# Side-chain replacements in a minibinder for a Microbacterium transcriptional regulator

Our target is a transcriptional regulator from an unclassified Microbacterium, or possibly one domain of it.

Target sequence: MSRAESTDPVARLNDTFAPSVAFGLMAVLNDGADLEVETLRRIFPGDADGLRDAIRRLEAQRFVVVDRRLLRATGGDWVRTTPKGRAAFAAHLAALREIAWADEG

Starting binder: DIKLVLKHFEEFAEILLKGEDNPPEERALLREIAAEIKEIISDRSRNKADIRKELKEIAKKMKKYSPYSDAGKAFYVFFYSIFFA

Structure prediction before any mutation:
Amino acid sequence: MSRAESTDPVARLNDTFAPSVAFGLMAVLNDGADLEVETLRRIFPGDADGLRDAIRRLEAQRFVVVDRRLLRATGGDWVRTTPKGRAAFAAHLAALREIAWADEG
Amino acid sequence: DIKLVLKHFEEFAEILLKGEDNPPEERALLREIAAEIKEIISDRSRNKADIRKELKEIAKKMKKYSPYSDAGKAFYVFFYSIFFA
Repeated sequence: MSRAESTDPVARLNDTFAPSVAFGLMAVLNDGADLEVETLRRIFPGDADGLRDAIRRLEAQRFVVVDRRLLRATGGDWVRTTPKGRAAFAAHLAALREIAWADEG
Repeated sequence: DIKLVLKHFEEFAEILLKGEDNPPEERALLREIAAEIKEIISDRSRNKADIRKELKEIAKKMKKYSPYSDAGKAFYVFFYSIFFA
């Protein structure tokens, strides 16, 4: 039986994107733009640990690249998505869309 | 469950509303949308067809607003992508 025909779309969600900050990071970076971590802190204020954790988790999955330069050891890092990350996020969004409209009457 | 997905967007909007440099018009729009989403989530009398209709009206409001900050654009694009085909 095809996974797409009988599989609950909740099962197709990617846990990496479950935290709101991780979801928001992928959403903001989706255009392929590089953003400084400092810019991301202004967008997602009040939870520096959460932001750092989200970036690390996305990087560990190779969904983002963090460009760290020696001359920018303090908050100067830049973040961008990868093709793998954008594809995984698109699949996650497709699952969310299916959840939203399940049991269409 | 559509309310599960809506709770995700409520939380996203709340994070963005804490942003310091959101344009005032964008902040007002996000606040209005967050309030509408909260009302939909909390109202047990709304059926799925009514919720759909309300979400399309929200999407129309977002479509008319411009320009977006990076954060507001993200919210708009992904709200549309999930709810407005």

Every structure and outcome here is a computed prediction, not a measurement.

## D70->E and A74->L

We begin in the binder's fourth helix, where D70 grazes target V28 and L35, and A74 rests against target A27 and V28. Under D70->E and A74->L, predicted affinity goes down. The complex cannot be modeled reliably. Leucine may crowd a spot that fits alanine, but either replacement could be responsible, and both are dropped.

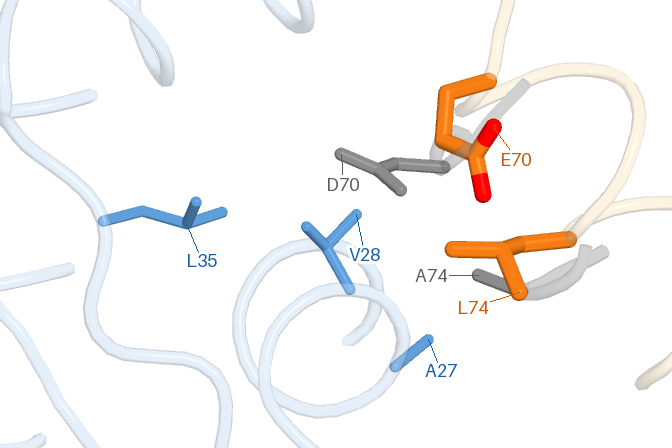
D70->E and A74->L near target A27, V28 and L35, with old side chains gray, new ones orange and target residues blue. Here and below, any dashes link polar atoms that lie close in one sampled model; a bond that most other predictions lack is treated as absent in the text.

## G19->S

Binder G19 sits in a loop, brushing target R42, I43 and P45. The modeled complex suggests that G19->S leaves binding about the same. Serine hydrogen-bonds to the backbone of R42, perhaps only repaying the cost of taking that group from water. We keep glycine.

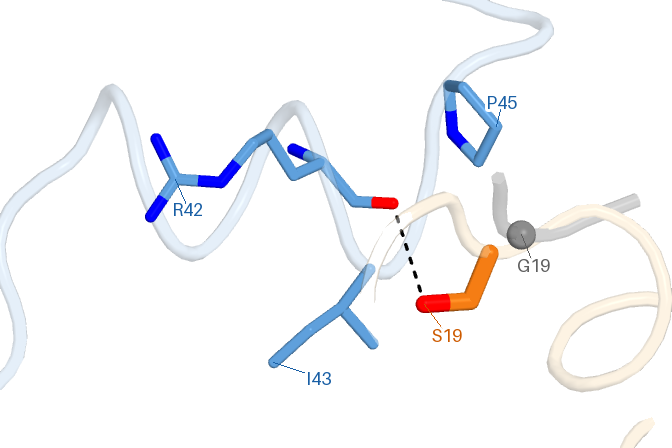
G19->S beside target R42, I43 and P45.

## G19->S and K64->E

Now G19->S comes with K64->E, in the binder's third helix, where lysine makes no lasting target contact. For predicted binding, the pair is essentially inconsequential. Serine repeats its hydrogen bond and leans on target I43, while E64 stays off the interface. Neither is kept.

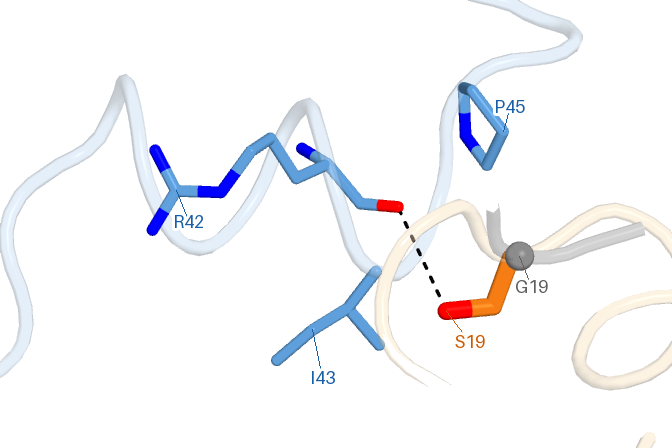
G19->S with target R42, I43 and P45.

## D1->S, I15->L and K18->E

Binder D1 skims target I99. In the first helix, I15 lies against target S20 and F44, and K18 grazes P45. Compared with the parent sequence, the variant carrying all three replacements shows a gain in predicted affinity.

L15 adds target V21 to its contacts, while S1 and E18 touch the target only lightly. Leucine branches farther from the backbone and may fill this patch better, though we cannot separate the contributions. This becomes the parent sequence.

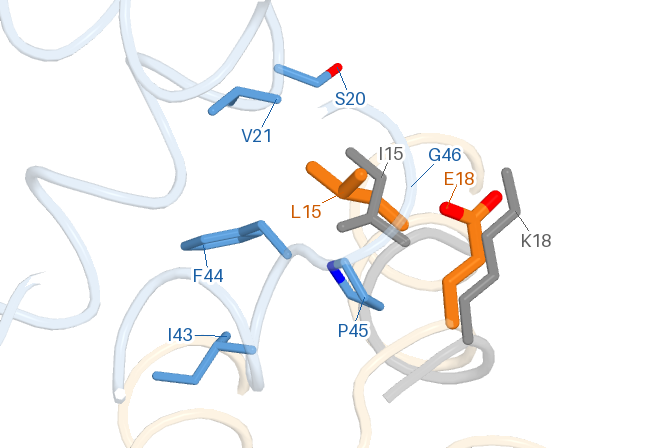
I15->L and K18->E near target S20, V21, F44 and P45.

## I51->A

Binder I51, in the third helix, has no persistent contact with the target. I51->A is predicted to leave a far poorer binder than the parent sequence. Alanine makes no contact either, yet binder F12 shifts from target F23 to F44, and binder E20 and D21 lose their backbone hydrogen bond and salt bridge to target R42. Isoleucine probably supports the fold that positions them, so it stays.

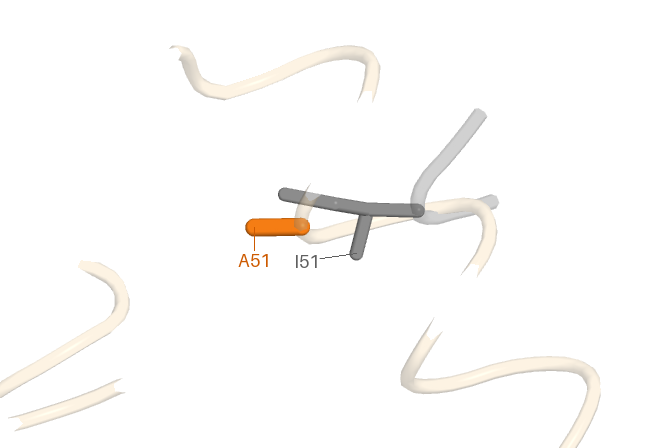
I51->A, with no target residue close enough to draw.

## G19->Y and R52->Y

We return to binder G19, at the edge of target R42, I43 and P45, and add R52, which lies against target W101 and forms a salt bridge with E104. The double-tyrosine variant is predicted to bind far less tightly than the parent sequence. No dependable pose emerges. A ring may crowd the loop, and tyrosine cannot replace arginine's charge. We discard both.

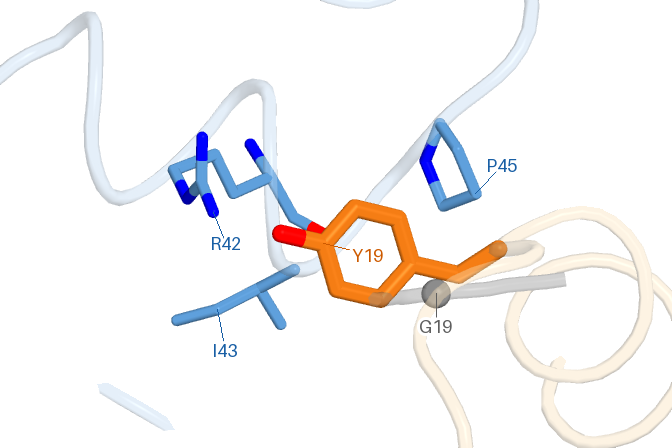
G19->Y near target R42, I43 and P45.

## I82->V

In the binder's fourth helix, I82 nestles against target L93 and L96. Under I82->V, expected affinity goes up. Valine retains both leucines, and binder E20 gains contact with target R42. A side chain one carbon smaller may let the binder seat more comfortably. We carry V82 forward.

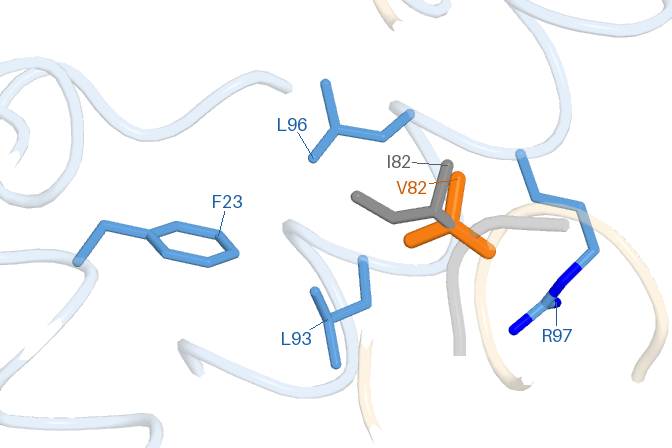
I82->V among target F23, L93, L96 and R97.

## V5->L, D21->E and R52->I

In the binder's first helix, V5 meets target L96, I99 and A100. Loop residue D21 forms a salt bridge with target R42, and R52 rests on target W101. The modeling suggests that these replacements together loosen binding sharply. Without a trustworthy pose, we have no contacts to explain why. The parent sequence stands.

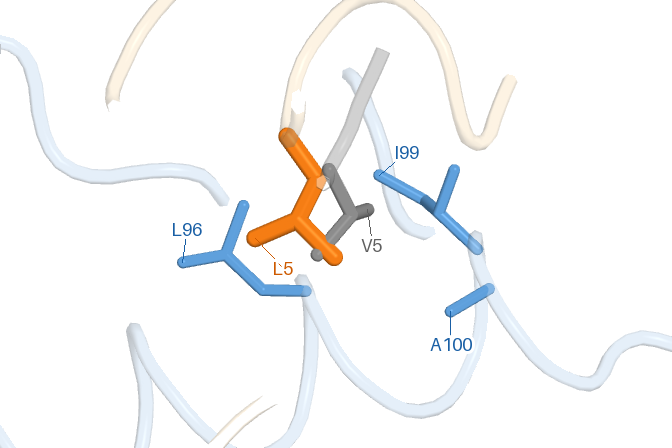
V5->L facing target L96, I99 and A100.

## L16->F and F83->L

Binder L16, in the first helix, touches target F44. F83, in the fourth, covers target A100 and W101 and hydrogen-bonds to W101 through the backbone. For predicted binding, this pair is very harmful.

F16 reaches further, to target V28 and I43, but L83 keeps only the hydrogen bond. Binder V5 and H8 also lose target L96 and F23, respectively. Lost aromatic packing or a binder displaced by F16 could explain the drop, and we keep neither replacement.

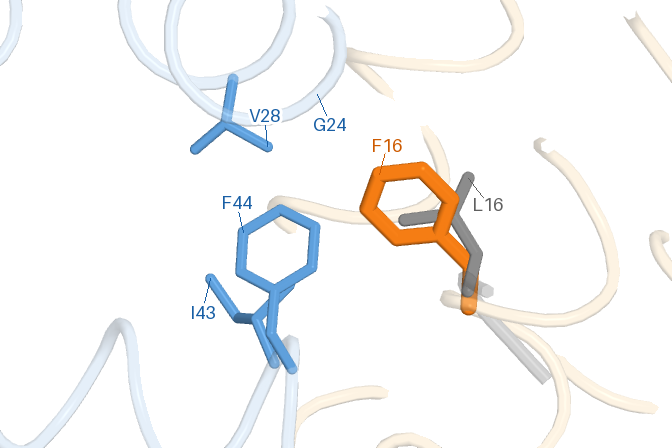
L16->F among target G24, V28, I43 and F44.

## G19->R and F83->W

Here both replacements add bulk, at binder G19 beside target I43 and at F83 against A100 and W101. Compared with the parent sequence, the variant shows a large loss of predicted affinity.

R19 meets I43, but binder E20 loses its hold on target R42. W83 keeps A100 and the backbone hydrogen bond, yet no longer lies against W101. Either side chain may be too large, and both are set aside.

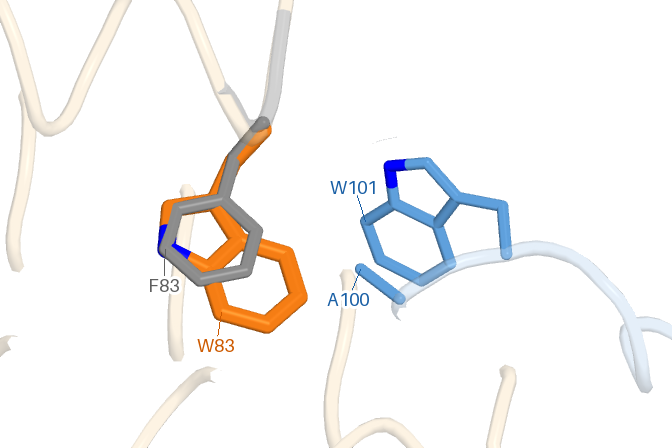
F83->W beside target A100 and W101.

## A85->S

The binder's last residue, A85, just reaches target R97. A85->S is predicted to leave binding essentially unchanged. Serine's contact is equally faint, so its hydroxyl seems to find nothing useful. Alanine stays.

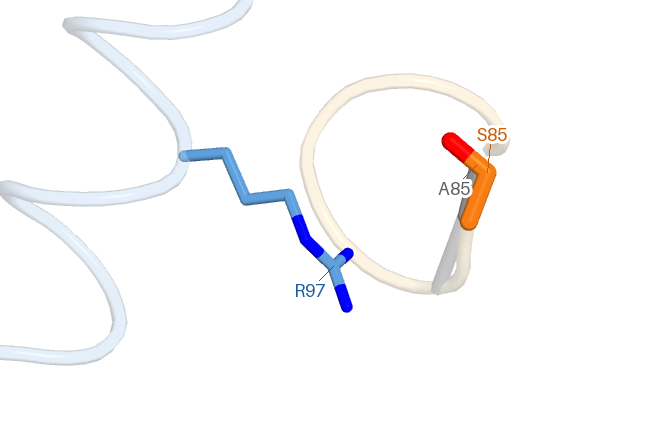
A85->S near target R97.

## V5->I and R52->L

We revisit binder V5, against target L96, I99 and A100, and R52, against W101. This variant is predicted to bind much less tightly than the parent sequence.

Both new residues keep those partners, and binder K48 gains hydrogen bonds to the target backbone. However, binder I2 loses target W101, and E20 loses R42 and P45. Extra bulk at position 5 or the missing charge at 52 may shift the binder. We keep the parent sequence.

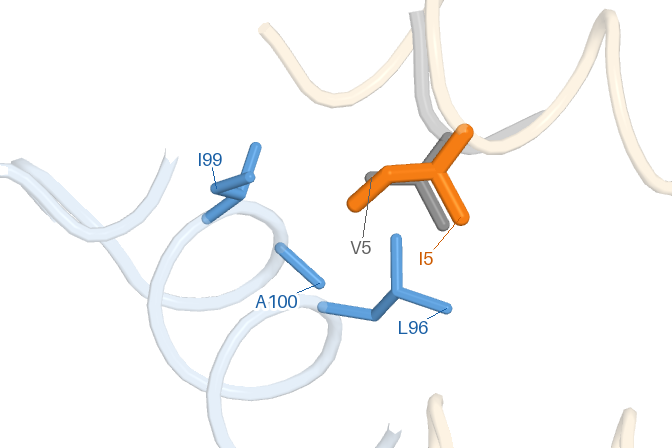
V5->I against target L96, I99 and A100.

## D21->E

Now we lengthen binder D21, the salt-bridge partner of target R42, on its own. Under D21->E, predicted affinity holds about steady. Glutamate preserves the bridge and also touches target I43, so either acid seems to serve. This points to V5->L or R52->I as the trouble in the earlier triple variant. We retain aspartate.

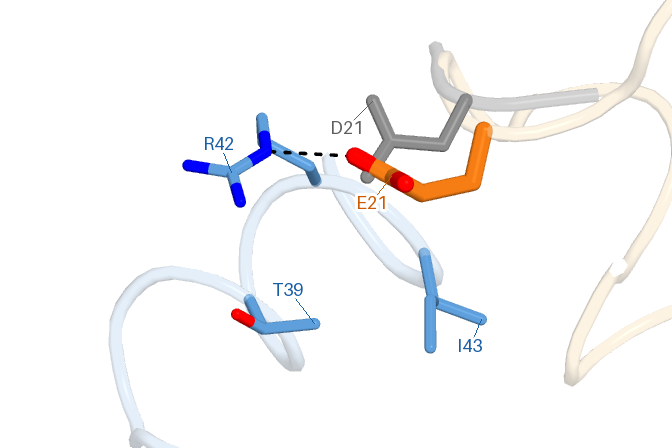
D21->E beside target T39, R42 and I43.

## H8->R and S81->E

Binder H8, in the first helix, contacts target F23 and L96, while S81, in the fourth, makes a backbone hydrogen bond to target R97. The modeled complex suggests that the two replacements tighten binding.

E81 keeps the hydrogen bond and adds a salt bridge with R97. R8 gives up histidine's contacts and merely brushes target A18. The new charge pair is the likelier explanation, though neither replacement is tested alone. Both enter the parent sequence.

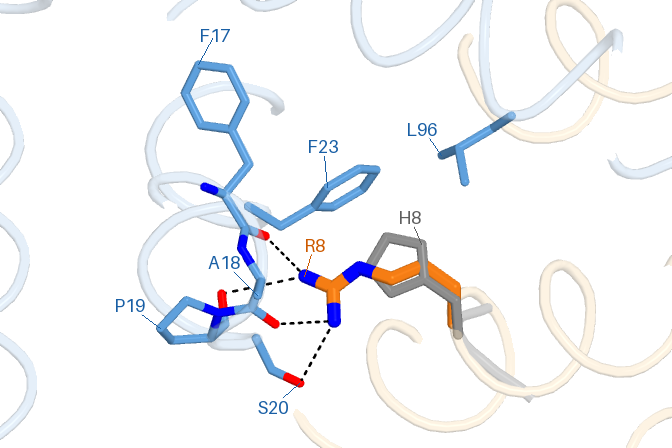
H8->R near target A18, F23 and L96.

## E18->F

At the end of the binder's first helix, E18 now rests on target P45. For predicted binding, E18->F is harmful. Phenylalanine still meets P45, and binder L16 gains target F44, so the contacts do not explain the loss. Perhaps the ring remains too exposed to water. Glutamate stays.

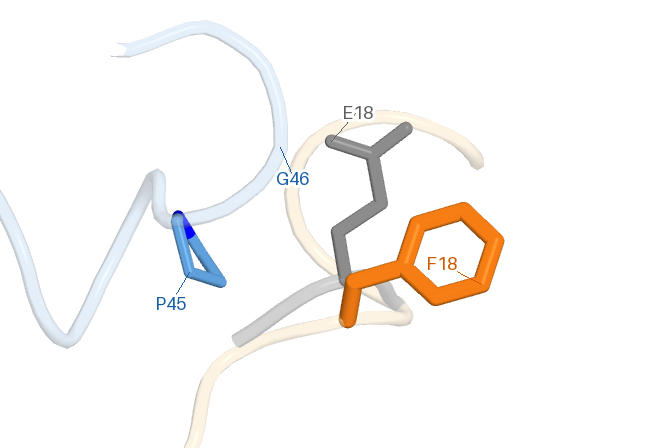
E18->F beside target P45 and G46.

## E10->L, P67->E and A71->P

Binder E10 and P67 have no regular target partners, and A71, in the fourth helix, skims target V28 and I43. Compared with the parent sequence, this variant shows a loss of predicted affinity.

L10 and E67 stay clear of the target and P71 presses on I43, but binder D21 loses its salt bridge with target R42. Moving a proline from loop to helix may distort the backbone, though no replacement is isolated. All three are dropped.

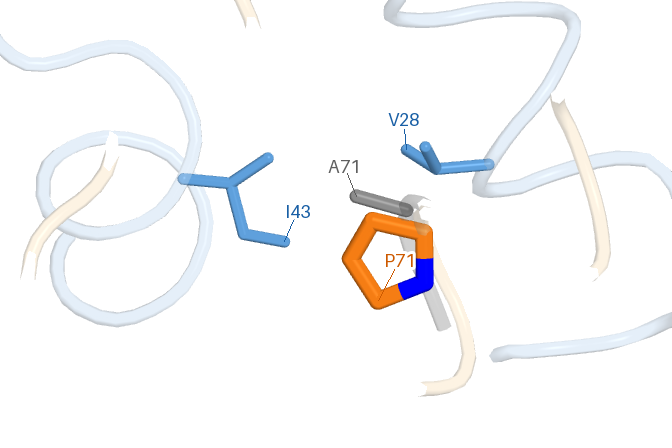
A71->P near target V28 and I43.

## The final design

Our best design carries D1->S, H8->R, I15->L, K18->E, S81->E and I82->V. It is predicted to bind far better than the starting binder, with a confidently modeled interface.

Final binder: SIKLVLKRFEEFAELLLEGEDNPPEERALLREIAAEIKEIISDRSRNKADIRKELKEIAKKMKKYSPYSDAGKAFYVFFYEVFFA

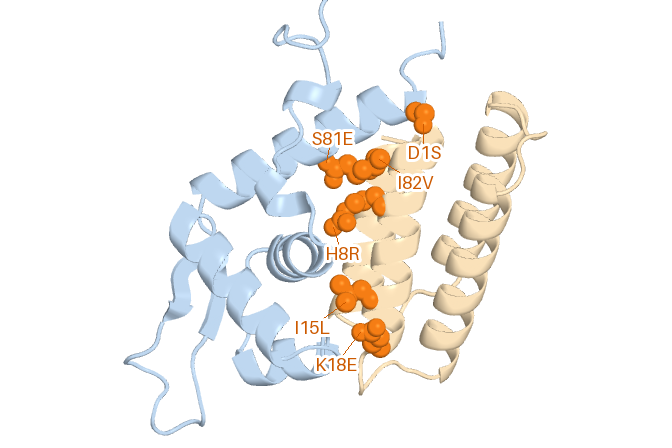
The final complex, with the target pale blue, the binder pale orange and side chains that differ from the start as orange spheres.

So what does this target want? The predictions favor a closely fitted hydrophobic face. Binder I2, V5 and F83 cover the region around target A100, and V82 meets L93 and L96. Binder F12 lies on target F23, G24 and A27, and L15 on S20, V21 and F44. Small A74 and aromatic F78 flank target A27.

Around that face, they favor complementary charges: an acid at binder position 21 for target R42, glutamate at 81 for R97, and arginine at 52 for W101 and E104.

They also favor keeping I51, which probably supports the fold, and avoiding phenylalanine at 18. More tentatively, because these replacements come only in combinations, they argue against extra bulk at binder positions 5, 16, 19 and 74, proline at 71, and replacing R52 or F83.